# Minibinder design against a Mytilus BEN domain-containing protein

The target is a BEN domain-containing protein from Mytilus.

Target sequence: MPTSLFSPSPTNTPVTPVPSPTIRMPPSTTRLVPSSNMFNVIDSKFQHIPPQYQIAACDLVREFNSSSGPGNFAKHLLEFIFPELYTQDCLRRHYSYHGDFKNNKNPLDQVRIQFLVQYVCHFYPEVKQPQAWKLMVVTKINQALRRPVKQQKKSVL

Starting binder: SREIAKRFLDSMSIDEKREHLRDLEEDAAEMEENPDMVDKEDYNLVLWAIGYLRKSIEDYEKEVAA

All structures and binding changes here are computational predictions, not measurements.

## Trial 1: Glu30→Lys + Glu41→Leu

Glu30→Lys + Glu41→Leu is predicted to leave a far weaker binder, so the starting design remains the incumbent. In that design, Glu30 on binder helix 2 hydrogen-bonds to target Ser96 and forms a salt bridge with target Arg146, although it also lies against the like-charged target Asp100. Glu41, on binder helix 3, only grazes target Gln131.

The variant cannot be placed reliably, so its contacts are unknown. Putting a positive charge beside the arginine may cost more than relieving the repulsion from the aspartate gains, but the effects of the two edits cannot be separated.

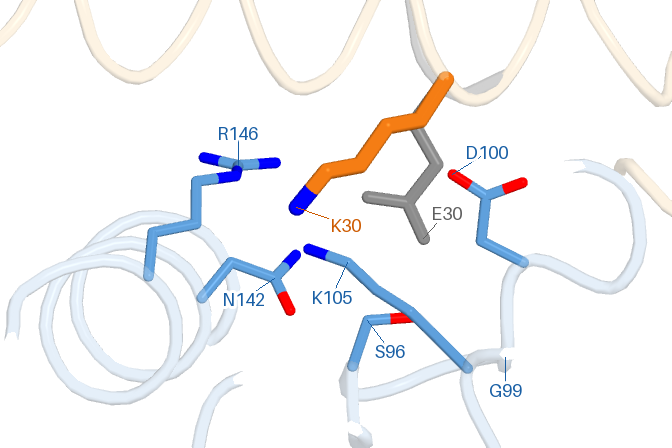
Glu30→Lys overlaid on the incumbent's pose, with the old side chain in gray, the new one in orange and target residues, including Ser96, Asp100 and Arg146, in blue. In every panel, a dashed line is a polar contact in that particular model; only those that persist from model to model count as bonds in the text.

## Trial 2: Leu45→Trp

The Leu45→Trp variant is predicted to engage the target far less strongly than the incumbent does, and is discarded. Leu45, on binder helix 3, rests against target Gln131 and Leu135. With tryptophan there, no dependable binding pose emerges. Both side chains are hydrophobic, so the likely problem is shape: a broad, rigid indole may not fit where leucine does.

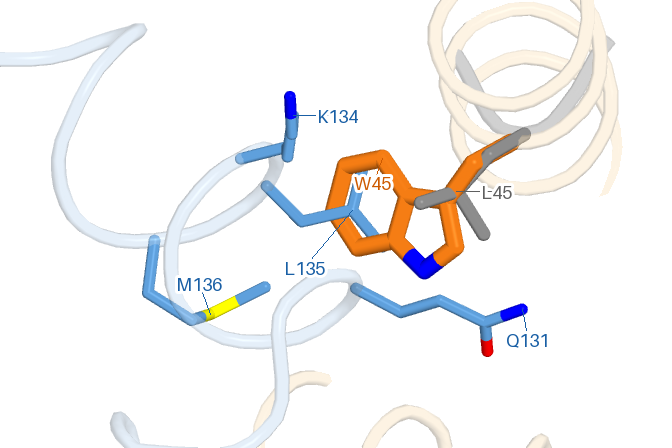
Leu45→Trp overlaid on the incumbent's pose, beside target Gln131, Lys134, Leu135 and Met136.

## Trial 3: Leu45→Lys

Relative to the incumbent, Leu45→Lys makes the design a much poorer predicted binder, and it is not kept. The lysine still lies against target Gln131 but loses leucine's contact with target Leu135. A new contact between binder Phe8 and target Val127 does not compensate. Together with the tryptophan result, this suggests that the position needs a side chain that is both nonpolar and moderate in size.

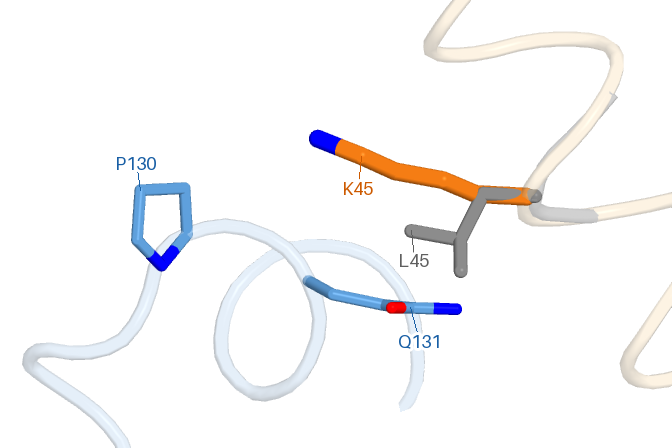
Leu45→Lys near target Pro130 and Gln131, with the incumbent overlaid on the variant's pose.

## Trial 4: Asn34→Asp

The Asn34→Asp variant is dropped: it is predicted to bind the target worse. Asn34, in the loop after binder helix 2, hydrogen-bonds to target Asp100 and to the backbone of target Phe101. Aspartate loses these bonds, puts a negative charge near target Asp100 and leans on target Lys102 instead. The pose shifts, and binder Asp27 loses its hydrogen bond to target Asn142.

The two side chains are almost the same shape, so the loss probably comes from exchanging a neutral hydrogen-bond donor for an acid next to another acid.

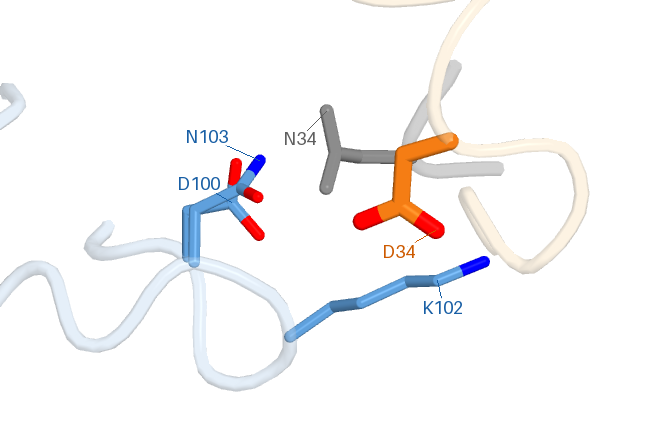
Asn34→Asp near target Asp100, Lys102 and Asn103, with the incumbent overlaid on the variant's pose.

## Trial 5: Leu9→Ile + Asp27→Leu

Leu9→Ile + Asp27→Leu leaves modelled binding far weaker, and the incumbent stands. Leu9, on binder helix 1, only brushes target Met136. Asp27, on binder helix 2, is much more involved, with hydrogen bonds to target Thr139 and Asn142 and a salt bridge to target Arg146.

The variant yields no trustworthy pose. A leucine side chain can make none of those polar interactions, so losing the aspartate is the likelier cause, though this trial does not isolate it.

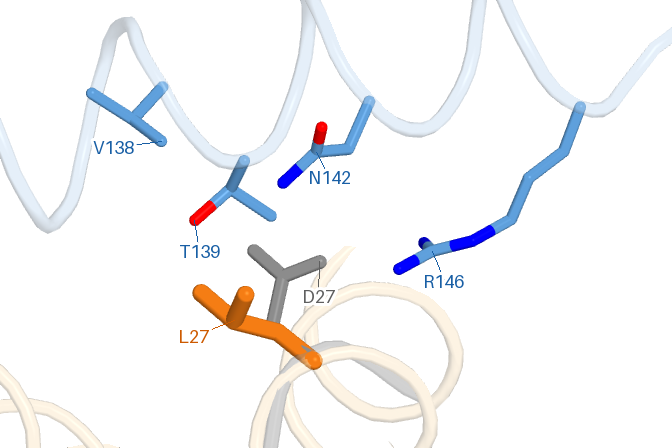
Asp27→Leu overlaid on the incumbent's pose, beside target Thr139, Asn142 and Arg146.

## Trial 6: Leu24→Asp + Glu33→Gln

The Leu24→Asp + Glu33→Gln variant is expected to engage the target much less strongly than the incumbent, and neither edit is kept. Both sit on binder helix 2, where Leu24 packs against target Thr139 and Glu33 hydrogen-bonds to target Asn103 while lying near the acidic target Asp100.

The variant docks differently: its Asp24 pairs with target Lys140, and its Gln33 has no lasting contact. A charge may be poorly tolerated where leucine lay against the target, though either edit could contribute. A new salt bridge says little when the whole pose has changed.

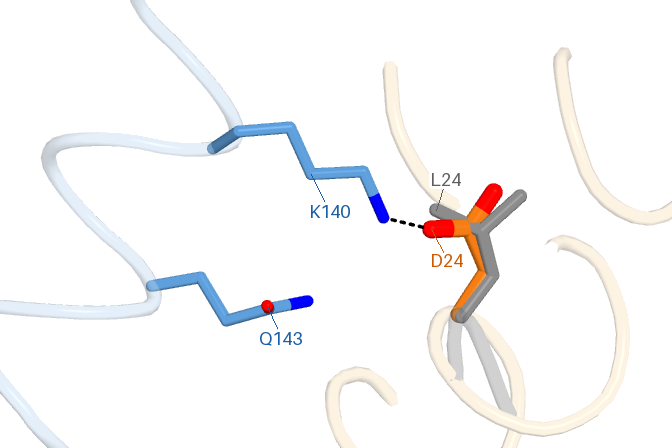
Leu24→Asp near target Lys140 and Gln143, with the incumbent overlaid on the variant's pose.

## Trial 7: Asp23→Gly + Glu33→Ala

Relative to the incumbent, Asp23→Gly + Glu33→Ala makes the design a better predicted binder, and both edits are carried forward. Asp23, on binder helix 2, contacts target Thr139 and Gln143 and forms a salt bridge with target Lys140. Glycine gives up that bridge and only skims the surface. Binder Ala33 settles against target Lys102 with a backbone hydrogen bond, and binder Glu19 gains a backbone hydrogen bond to target Gln143.

Glycine may let the helix sit closer, while alanine removes a negative charge near target Asp100. Neither edit is tested alone, so the gain belongs to the pair.

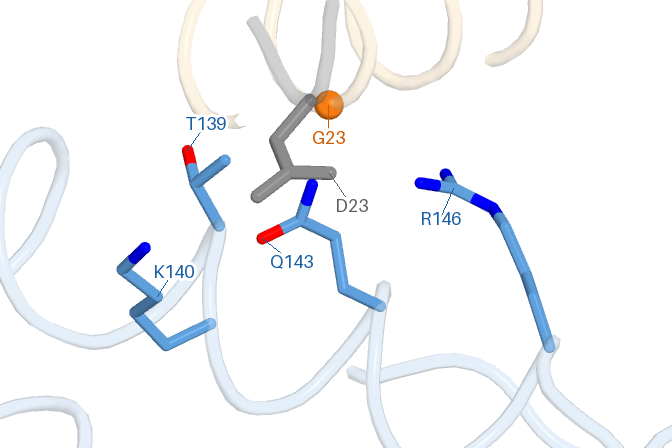
Asp23→Gly with target Thr139, Lys140, Gln143 and Arg146.

## Trial 8: Arg7→Leu + Met37→Lys

The Arg7→Leu + Met37→Lys variant is one to drop, with worse computed binding than the new incumbent. Position 7, on binder helix 1, makes no persistent target contact as either residue. Binder Met37, in the loop, lies against target Gly99 and Phe101, and lysine loses these contacts. Losing that nonpolar packing plausibly outweighs a contact gained between binder Phe8 and target Pro70, although an indirect effect of Arg7→Leu cannot be excluded.

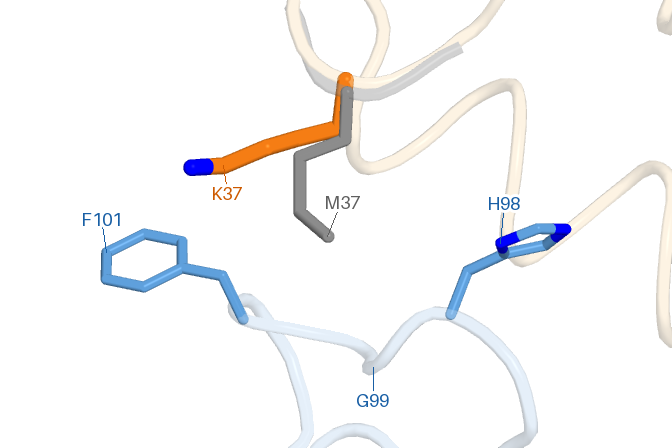
Met37→Lys with target His98, Gly99 and Phe101.

## Trial 9: Glu26→His

Glu26→His is predicted to leave the binder much weaker, and is rejected. Glu26, on binder helix 2, lies along target Arg146 and forms a salt bridge with it. Histidine keeps the packing but not the bridge. Binder Asp27 and Glu30 also lose their bridges to the same arginine, which suggests that these acids work as a cluster in which each helps hold the arginine in place for the others.

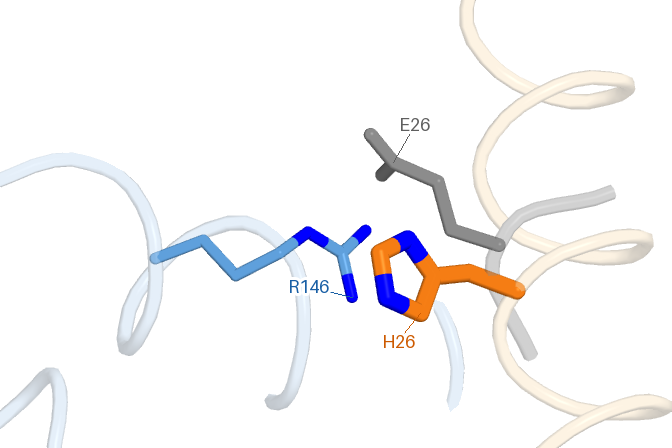
Glu26→His with target Arg146.

## Trial 10: Glu30→Thr

The Glu30→Thr variant is modelled as engaging the target less strongly than the incumbent, which stays. Threonine still touches target Asp100, now without a like charge, but loses the hydrogen bond to target Ser96 and the salt bridge to target Arg146. In line with trial 1, glutamate's reach and charge appear to be worth more than the repulsion they bring.

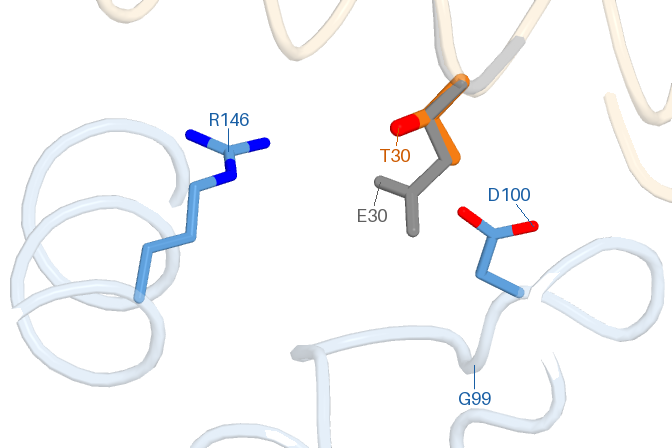
Glu30→Thr near target Gly99, Asp100 and Arg146, with the incumbent overlaid on the variant's pose.

## Trial 11: Phe8→Met + Leu45→Phe

Compared with the incumbent, Phe8→Met + Leu45→Phe gives a far poorer predicted binder, and is set aside. Phe8, on binder helix 1, rests on target Met136, while binder Leu45 meets target Gln131 and Leu135. The variant's placement is too uncertain to read contacts from. An aromatic ring at binder position 45 may again fit badly, as in trial 2, but losing the ring at position 8 could also matter.

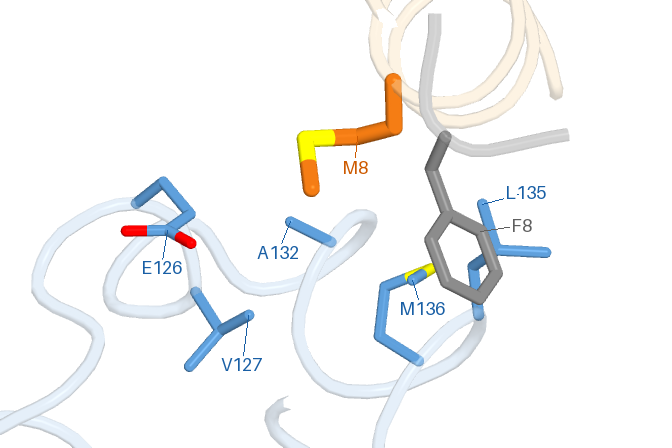
Phe8→Met with target Glu126, Val127, Ala132, Leu135 and Met136.

## Trial 12: Leu9→Phe

The Leu9→Phe variant is a keeper: it is predicted to bind the target better and becomes the incumbent. Binder Leu9 has no stable target contact at this stage, whereas phenylalanine reaches target Met136. More of the binder's N-terminal end engages too: Ile4 meets target Glu126 and Ala132, and binder Ser1 makes a backbone hydrogen bond to target Gln129.

In exchange, binder Glu30 loses its bond to target Ser96 and its packing against target Asp100, and binder Ala33 eases off target Lys102. The larger hydrophobic side chain seems to anchor helix 1 well enough to outweigh these losses.

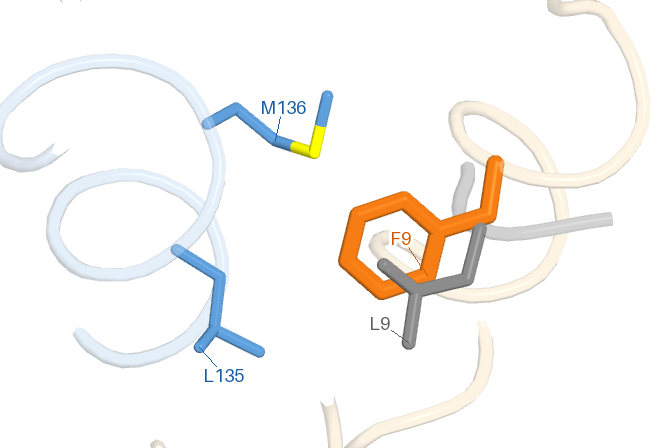
Leu9→Phe with target Leu135 and Met136.

## Trial 13: Glu19→Asp

Glu19→Asp is predicted to leave an about equally good binder, so the incumbent is retained. Glu19, on binder helix 2, touches target Gln143 and makes a backbone hydrogen bond to it. Aspartate keeps that bond and adds further hydrogen bonding to the glutamine, a salt bridge to target Lys140 and a contact with target Leu157. The contacts do not explain why these additions bring no gain.

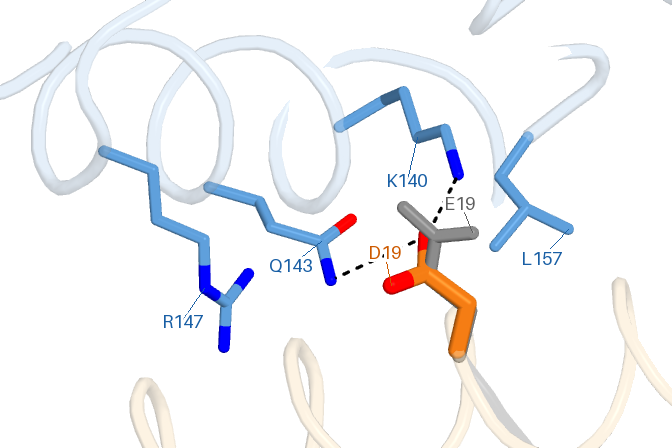
Glu19→Asp with target Lys140, Gln143, Arg147 and Leu157.

## Trial 14: Ala33→Gly

The Ala33→Gly variant is expected to engage the target about as strongly as the incumbent, and alanine stays. Either residue makes only glancing contact with target Lys102. Binder Glu30 regains its contacts with target Ser96 and Asp100 but loses a salt bridge to target Lys105, and binder Asn34 gains packing against target Asp100. The methyl group seems dispensable, and the nearby changes may roughly cancel.

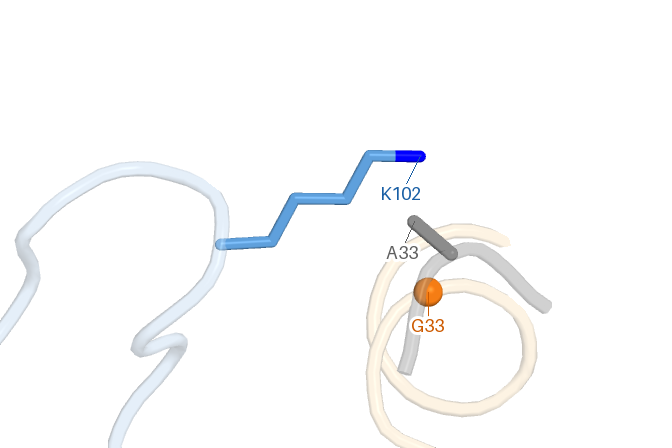
Ala33→Gly with target Lys102.

## Trial 15: Leu24→Asn

Relative to the incumbent, Leu24→Asn makes computed binding far poorer, and it is not adopted. Binder Leu24 packs against target Thr139 and makes a backbone hydrogen bond to it. Asparagine hydrogen-bonds to the threonine but loses the packing. Consistent with the aspartate variant in trial 6, the position appears to need nonpolar bulk that a polar interaction cannot replace.

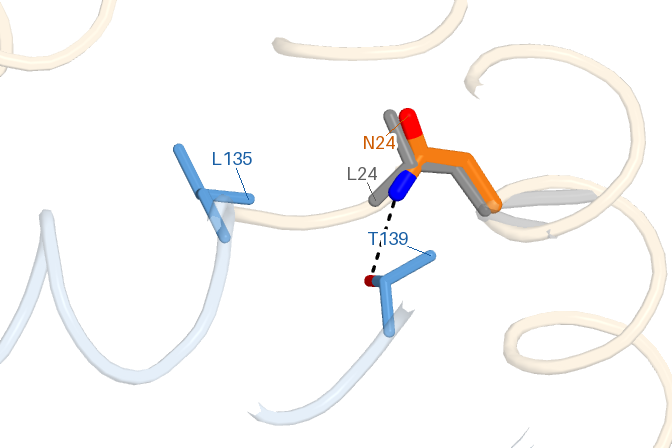
Leu24→Asn with target Leu135 and Thr139.

## Trial 16: Asp27→Ile

The Asp27→Ile variant is dropped: it is predicted to bind the target far worse. Isoleucine touches target Asn142 but forfeits the hydrogen bonds to target Thr139 and Asn142 and the salt bridge to target Arg146. Binder His20 also loses its packing against target Thr139, and binder Glu30 its bridge to target Lys105. This single edit supports the inference from trial 5 that a hydrophobic side chain cannot stand in for aspartate in this polar site.

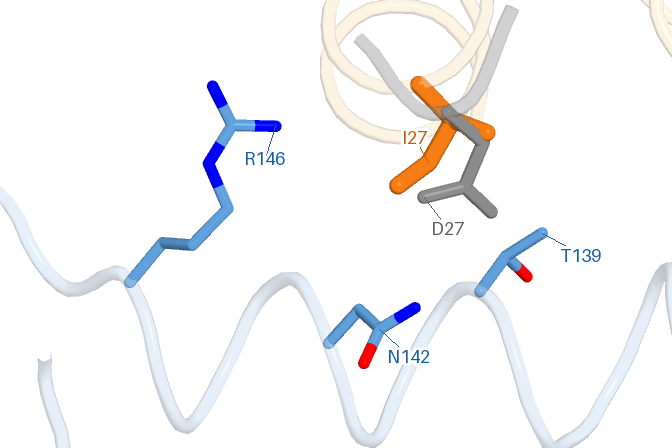
Asp27→Ile with target Thr139, Asn142 and Arg146.

## Trial 17: Ile4→Tyr + Asn34→Trp

Ile4→Tyr + Asn34→Trp leaves a much weaker predicted binder, and the incumbent is unchanged. On binder helix 1, tyrosine keeps isoleucine's contacts with target Glu126 and Ala132 but not Gln129. In the binder's loop, tryptophan lies against target Phe101 and Lys102 but lacks asparagine's hydrogen bond to target Asp100.

Binder Ser1, Phe9 and Leu45 also lose contacts with target Gln129, Met136 and Lys134, respectively. The added bulk may unseat the binder, though neither edit can be singled out.

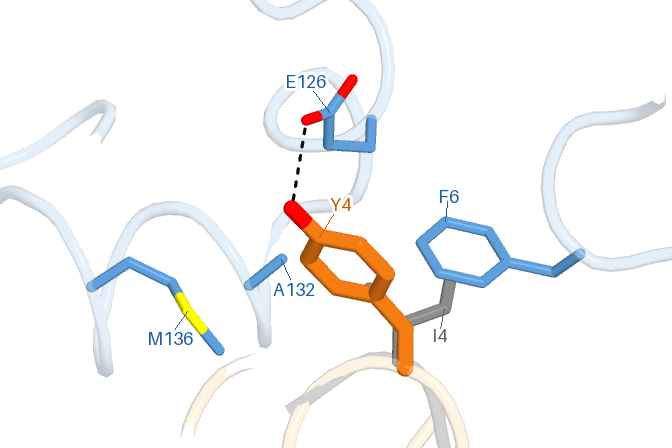
Ile4→Tyr near target Glu126, Ala132 and Met136, with the incumbent overlaid on the variant's pose.

## Final design

The best design is the incumbent from trial 12, which carries Leu9→Phe + Asp23→Gly + Glu33→Ala. It is predicted to bind far better than the starting design, and its interface is modelled with confidence.

Final binder: SREIAKRFFDSMSIDEKREHLRGLEEDAAEMEANPDMVDKEDYNLVLWAIGYLRKSIEDYEKEVAA

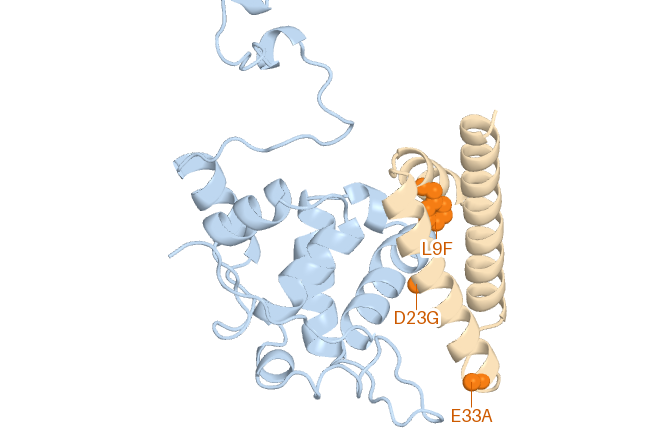
The whole final complex, with the target in pale blue, the binder in pale orange and the side chains that differ from the start as orange spheres.

## What this target wants from a binder

The predictions favor an acidic cluster on binder helix 2, with Glu26, Asp27 and Glu30 around target Arg146 and the aspartate also hydrogen-bonding to target Thr139 and Asn142. Near target Asp100, they favor a neutral hydrogen-bond donor at binder position 34. Small residues at binder positions 23 and 33 are favored as a pair, with alanine and glycine about equivalent at 33.

They also favor well-fitted hydrophobic side chains along the target's helical surface: binder Leu24 against target Thr139, binder Leu45 with Trp48 and Ala49 against target Leu135, and binder Phe8 and Phe9 against target Met136. Binder His20 bonds to the backbone of target Leu135 and binder Asp42 pairs with target Lys134, though neither is tested by an edit.

On the binder, the predictions argue against replacing any of the clustered acids, making position 24 polar, putting a charge or a bulky ring at 45, or placing an acid at 34. An added salt bridge or hydrogen bond does not by itself mean better predicted binding, especially when it comes at the cost of nonpolar packing.